# Redesigning a minibinder for a DUF2853 family protein

The target was a DUF2853 family protein from Hyphomicrobiales.

Target sequence: MDHLADVKKYTSSVDEKAVQGLAKTYALVMSKADTRYVAASDPEEVTRVVENFCKKKLGRKESDADLANVVKAQCEKMKADRTKSRITVYYLIAEHFKALSMFHPK

Starting binder sequence: SNFSSGISKREFRREVDRLIKLLEKKVGDPEVVDFVKKTMEELVKSDKPDVVRKMENYLRLIRKVLAAH

Structure prediction before any mutation:
Amino acid sequence: MDHLADVKKYTSSVDEKAVQGLAKTYALVMSKADTRYVAASDPEEVTRVVENFCKKKLGRKESDADLANVVKAQCEKMKADRTKSRITVYYLIAEHFKALSMFHPK
Amino acid sequence: SNFSSGISKREFRREVDRLIKLLEKKVGDPEVVDFVKKTMEELVKSDKPDVVRKMENYLRLIRKVLAAH
Repeated sequence: MDHLADVKKYTSSVDEKAVQGLAKTYALVMSKADTRYVAASDPEEVTRVVENFCKKKLGRKESDADLANVVKAQCEKMKADRTKSRITVYYLIAEHFKALSMFHPK
Repeated sequence: SNFSSGISKREFRREVDRLIKLLEKKVGDPEVVDFVKKTMEELVKSDKPDVVRKMENYLRLIRKVLAAH
């Protein structure tokens, strides 16, 4: 999967180092089809993204409701795609929180 | 041979547990660690004929990811 090309569909001035870092960090998760994509219409999937990525990885302290709204808003940017790459969803969330540099390799 | 060759489920679990400690240190992401644990449990429970190949391929994948970090 070409992660950079996919991210470029939904945002401008793409941070290529952050795309590389996200792909590197989550390579094992991306290896299986049923975890490669985010099902934004599934409330349990949104909750997992809030807990695992927003809270545990990004360290966000906003309420669960606020974080869920951010996750849904980023997935809405991708509504043209039936399947939403986890790398691209995570990129858009990190971009929203101005946290892309956390994923720069090194 | 197929009767005595390939990794056993016990050996697979032991090696994945060892590699998880390395993933915690080098990758440092609890979602990735949880995913690896879940995948290990699925493979250990599987009775499909290709499970040995899948276990060996999964170890190879984990080691490749660790080498890239």

All structures and effects on binding described here were computed, and none has been tested in an experiment.

Round 1. D29V and E42Q each removed a negative charge from the binder. Asp29, in a loop, had rested against the target's Thr25, hydrogen-bonded to Tyr26 and formed a salt bridge with Lys57, while Glu42 had paired with target Lys32. With both changes, the binder was predicted to bind about as tightly as before. Val29 kept the packing without the polar bonds, and Gln42 hydrogen-bonded to Lys32, suggesting that neither salt bridge was essential. The starting sequence remained the working design.

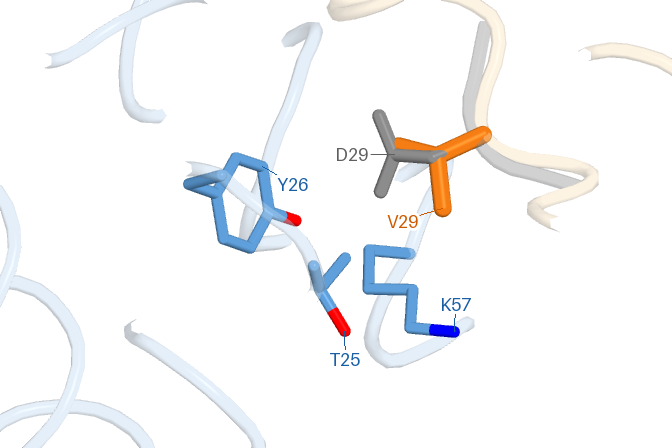
D29V beside target Thr25, Tyr26 and Lys57, with the old side chain in gray, the new one in orange and target residues in blue. Only one of the repeated predictions is pictured each time, with dashes for its possible hydrogen bonds; the text goes by what most predictions agree on, which may be fewer bonds.

Round 2. Next came E31P, T39V and V65S. In the binder's second helix, Glu31 had lain against target Asn52 and Tyr90, hydrogen-bonding to the tyrosine and forming a salt bridge with Arg86. Thr39 had grazed target Lys32, and Val65, in the third helix, had leaned on target Leu28. Basically, the trio pushed predicted binding sharply downward and was dropped. No reliable bound structure emerged. Proline cannot make glutamate's polar bonds and serine offers a leucine little to pack against, so either could have contributed.

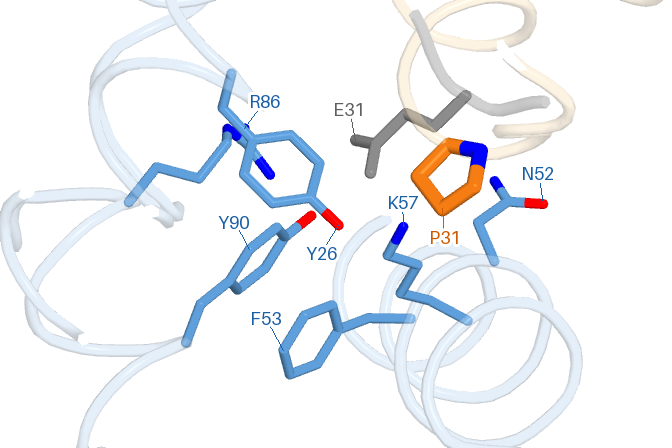
E31P with nearby target residues, including Asn52, Arg86 and Tyr90.

Round 3. This round combined P30F, F35Y and H69D. The binder's Pro30 had touched target Lys56, Phe35 had nestled among target Leu28, Val29, Lys32 and Thr35, and the terminal His69 had rested on target Lys24. Honestly, the mutant looked like a big step backward in the model, and it was set aside. Both new rings kept their predecessors' partners, and a backbone hydrogen bond to Lys24 moved from binder Ala68 to Asp69. Those contacts hardly explained the drop, though tyrosine's hydroxyl may have suited the partly greasy patch poorly.

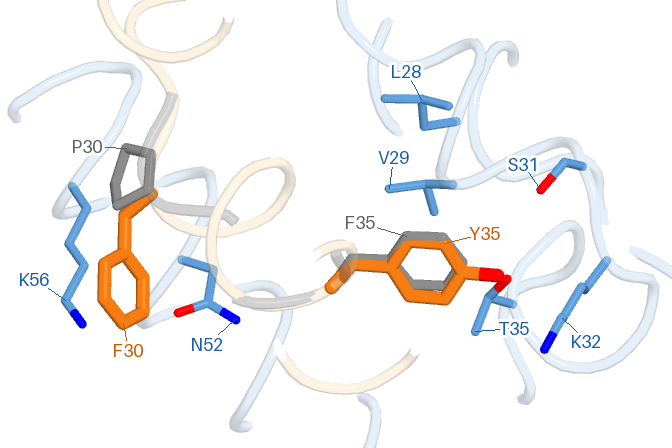
F35Y and P30F with target residues including Leu28, Val29, Lys32, Thr35 and Lys56.

Round 4. D29E lengthened the binder acid that reached target Tyr26 and Lys57, and E31V replaced the one that reached Arg86 and Tyr90. Predicted affinity fell steeply relative to the working design, which stayed in place. The model could not settle on a binding position. Since position 29 had accepted valine in round 1, suspicion leaned toward the loss of Glu31, although the longer Glu29 might also have fitted badly.

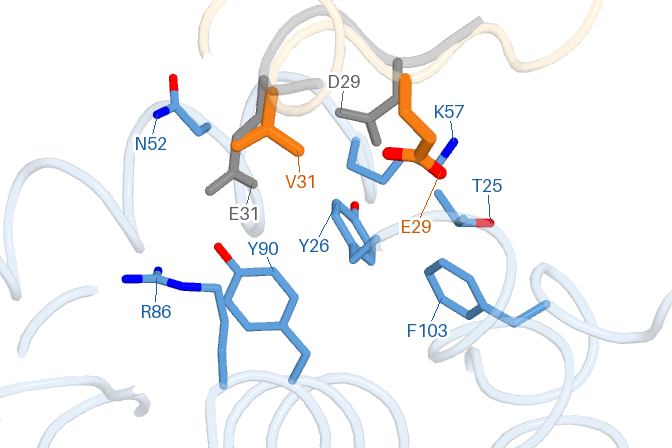
D29E and E31V laid onto the earlier design's pose, near target Tyr26, Lys57, Arg86 and Tyr90.

Round 5. P30D replaced the binder proline that sat against target Lys56, and D50N altered a loop residue with no lasting target contact. The computed verdict was a better binder, and it became the working design. Asp30 only brushed Lys56, while binder Val32 picked up a contact with target Leu28. Aspartate often suits the start of a helix, and a nearby lysine might have welcomed its charge, but Asn50 could have contributed indirectly.

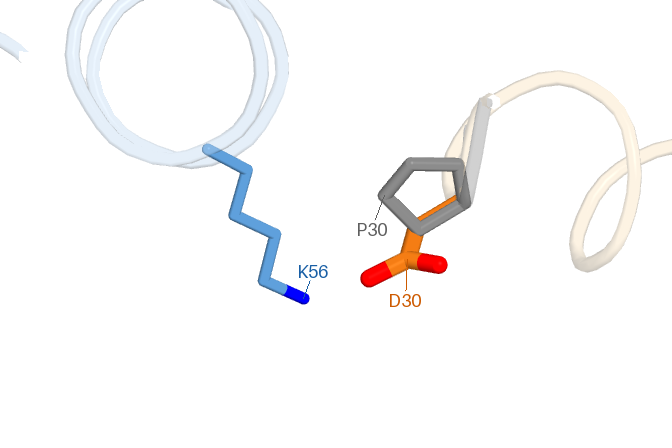
P30D next to target Lys56.

Round 6. E31L, V32F and H69E arrived together. The binder's Glu31 had bonded to target Arg86 and Tyr90, Val32 had touched Tyr26 and Leu28, and His69 had met Lys24. With these changes, the binder was expected to bind far less tightly, and none was kept. There was no dependable complex to inspect. Leucine has roughly glutamate's bulk but none of its charge, and phenylalanine may have crowded a space that fitted valine.

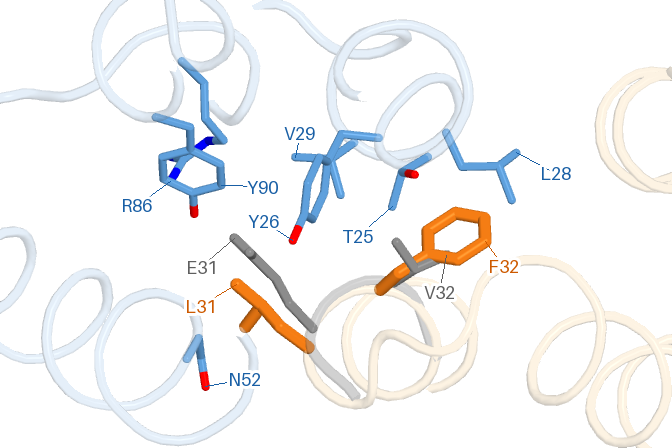
E31L and V32F laid onto the earlier design's pose, near target Tyr26, Leu28, Arg86 and Tyr90.

Round 7. E42L replaced the binder's salt-bridge partner for target Lys32, and L61I reshaped a third-helix residue lying against target Leu28. The pair pushed modelled binding downward and was not carried forward. Leu42 made no consistent contact, and Ile61 only skimmed target Leu28 and Ser31. Unlike the glutamine of round 1, leucine could not hydrogen-bond to the lysine, and isoleucine's earlier branch point may have loosened the packing.

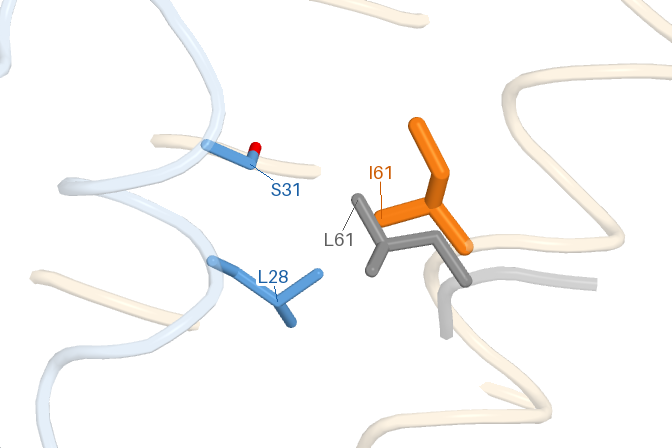
L61I beside target Leu28 and Ser31.

Round 8. E31P returned, this time with I62L. The binder's Glu31 had engaged target Asn52, Arg86 and Tyr90, whereas Ile62 had made only glancing contact with target Leu28. In the prediction, this mutant looked like a major setback, so the working design stood. Its placement on the target was uncertain. A conservative swap at the edge of the interface seemed a less likely cause than losing the glutamate's bonds.

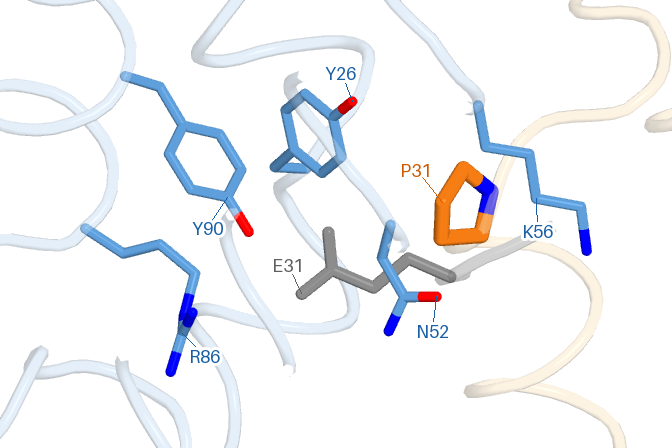
E31P among target residues including Tyr26, Asn52, Arg86 and Tyr90.

Round 9. V27A, E31D and F35Y each added or removed only a little side chain. Binder Val27 had touched target Thr25, Glu31 had reached Arg86 and Tyr90, and Phe35 had covered the patch around Leu28 and Val29. Computed affinity decreased greatly, and the changes were discarded. No convincing bound arrangement was found. Aspartate kept the charge but may have been too short to reach both partners. However, F35Y had also been part of round 3's decline, so the cause stayed ambiguous.

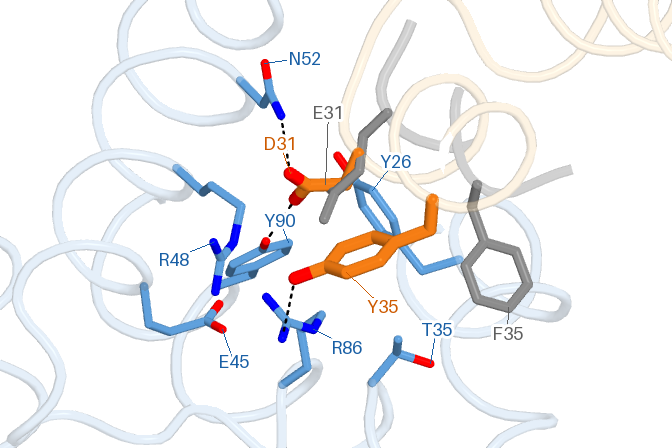
F35Y and E31D with target residues including Tyr26, Thr35, Arg86 and Tyr90.

Round 10. L23K, E31V and A68Y touched all three binder helices. Leu23 had packed against target Leu28, Glu31 had paired with Arg86, and Ala68 had made a backbone hydrogen bond to Lys24. The forecast was a much worse binder, and it was left behind. The model offered no trustworthy complex. Besides losing the glutamate, this variant put a positive charge near a hydrophobic contact on a lysine-rich surface, which was plausibly unwelcome.

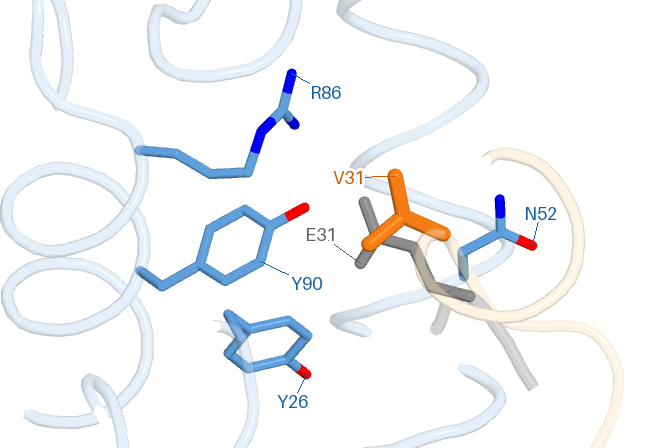
E31V near target Tyr26, Asn52, Arg86 and Tyr90.

Round 11. The changes were D30L, L61P and I62L. Binder Asp30 had lightly touched target Lys56, and Leu61 and, more faintly, Ile62 had met target Leu28. With all three, the binder was predicted to bind much less tightly, and the working design was retained. The variant could not be placed with confidence. Proline within a helix breaks backbone hydrogen bonding, so Pro61 may have distorted the third helix, though the acid near Lys56 was gone too.

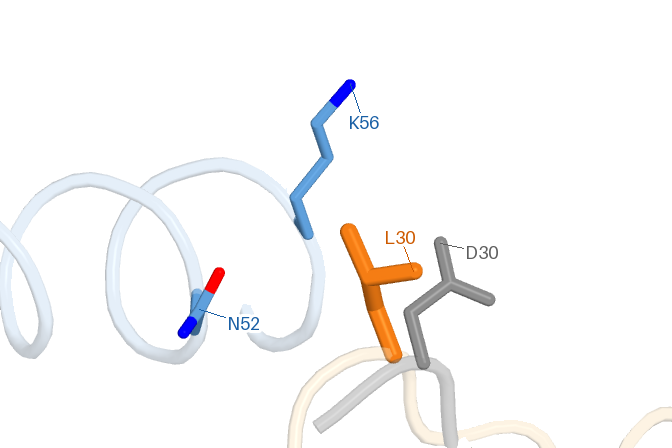
D30L beside target Asn52 and Lys56.

Round 12. E31I replaced the binder's link to target Arg86 and Tyr90, and V65M lengthened a side chain resting on target Leu28. Together they drove predicted binding far downward and were not adopted. Met65 still met Leu28, while Ile31 lay against target Tyr26, Val29, Thr35 and Arg86 without glutamate's polar bonds. Binder Asp29 lost its salt bridge to Lys57, and binder Val27 and His69 gained hydrogen bonds to Lys57 and Thr25, respectively. The new contacts apparently could not make up for those lost.

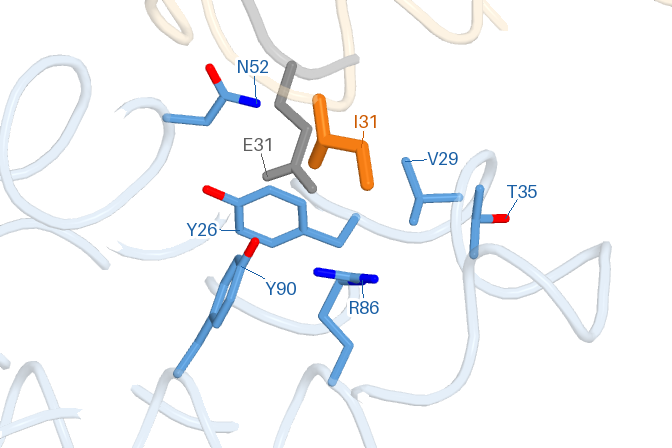
E31I with target Tyr26, Val29, Thr35, Asn52, Arg86 and Tyr90.

Round 13. R18A, L23I and V65F came as a set. The binder's Arg18 had no regular target partner, while Leu23 and Val65 both pressed on target Leu28. This mutant looked like an improvement in the model and became the working design. Phe65 spread across target Thr25, Ala27 and Leu28, and binder Asp30 formed a salt bridge with Lys56. Ile23 only grazed Leu28, and binder Val27 and Val32 lost touch with Thr25 and Leu28, respectively. The ring's broader coverage of the target helix was a plausible reason, though it was never tried alone.

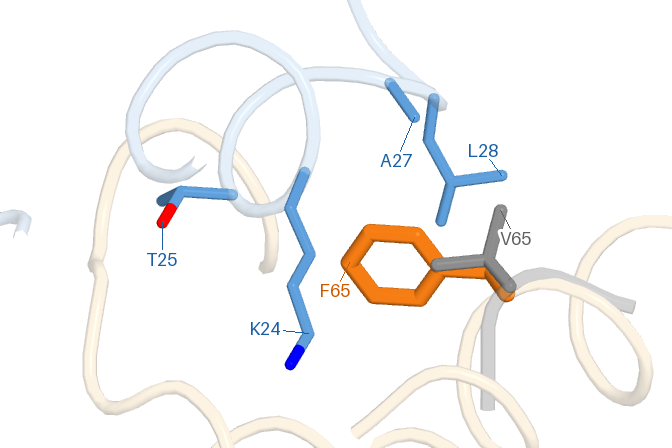
V65F against target Lys24, Thr25, Ala27 and Leu28.

Round 14. S8K, D17E and L22E altered the binder's opening loop and first helix, at positions with no sustained target contact. Predicted affinity was roughly maintained, and the working design did not change. The new side chains also stayed clear of the target, which probably explained why they mattered so little.

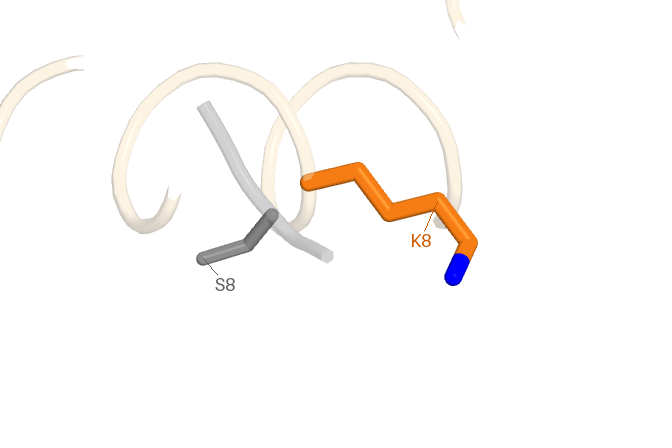
S8K, with no target residue close enough to be drawn.

Round 15. L19G and K25E in the binder's first helix were joined by Y58F in its third. None of the old residues had consistently touched the target. The prediction was a better binder, and all three changes entered the working design. The replacements made no stable contacts either, so the interface did not explain the gain. Trading lysine for glutamate might have complemented the target's positive face from a distance, or the helices might have settled differently.

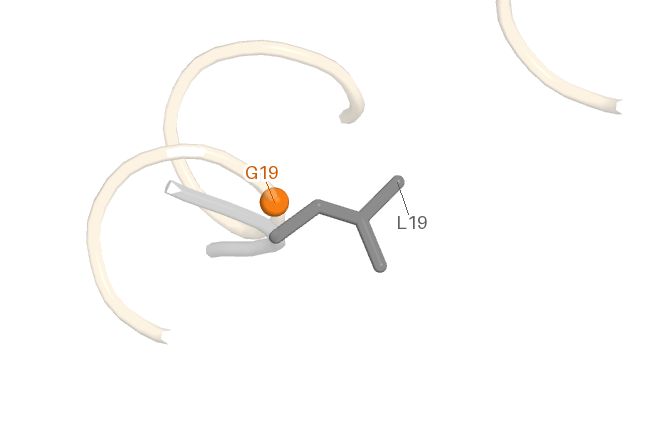
L19G, with no target residue near enough to show.

Round 16. This variant carried V32N, L61I and F65I. Binder Val32 had sat against target Tyr26, Leu61 against Leu28, and Phe65 across Thr25, Ala27 and Leu28. With these changes, the binder was expected to hold the target far less tightly, and they were rejected. No credible bound structure resulted. Making one residue polar, reshaping another and shrinking the third probably weakened the hydrophobic packing in several places at once.

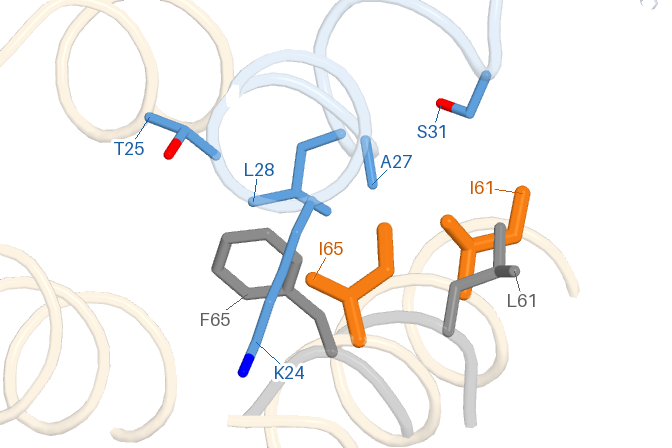
F65I and L61I with target Lys24, Thr25, Ala27, Leu28 and Ser31.

Round 17. I23G removed a binder side chain that skimmed target Leu28, and T39Q lengthened one that just reached target Lys32. Basically, the pair pushed computed binding downward and was not kept. Gln39 lay against Lys32, but binder Glu42 lost its salt bridge to that lysine. Gly23 made no lasting contact, binder Phe65 left Thr25, and binder Val27 lost a backbone hydrogen bond to Lys57. Glutamine may have displaced Glu42, while glycine may have loosened the helix bundle.

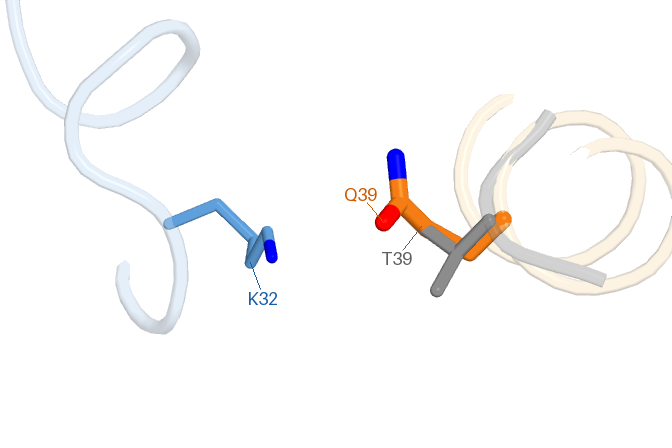
T39Q beside target Lys32.

The best design overall came from round 15 and was predicted to bind far better than the start. It carried R18A, L19G, L23I, K25E, P30D, D50N, Y58F and V65F.

Final binder sequence: SNFSSGISKREFRREVDAGIKLIEEKVGDDEVVDFVKKTMEELVKSDKPNVVRKMENFLRLIRKFLAAH

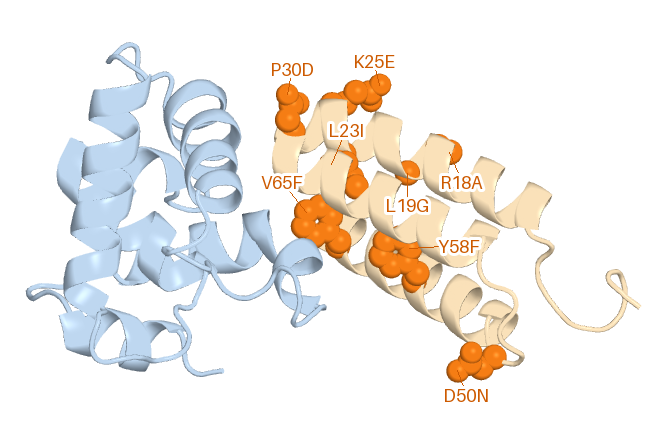
The final complex, with the target in pale blue, the binder in pale orange and side chains that differ from the start as orange spheres.

For this target, the predictions favor a hydrophobic grip with acids alongside it. The grip centers on target Leu28, met by binder Phe35, Leu61 and a broad ring at position 65, with a compact Val32 against target Tyr26. The end of the binder, at Ala68 and His69, rests by target Lys24.

Among the acids, binder Glu31 seems the most important to keep, with the charge and reach to engage target Arg86 and Tyr90. Every variant that replaced it was predicted to be far worse, though each carried other changes too. Aspartate at binder position 30 suits target Lys56, and position 42 appears to need a polar partner for target Lys32. Binder Asp29 pairs with target Lys57 but looks more negotiable.

With the same caution about combined changes, the predictions argue against tyrosine at binder position 35, isoleucine or proline at 61, bulky or polar residues at 32, large hydrophobic residues at 30, and lysine or glycine at 23. They also favor exploring positions away from the interface, where changes can improve modelled binding without touching the target.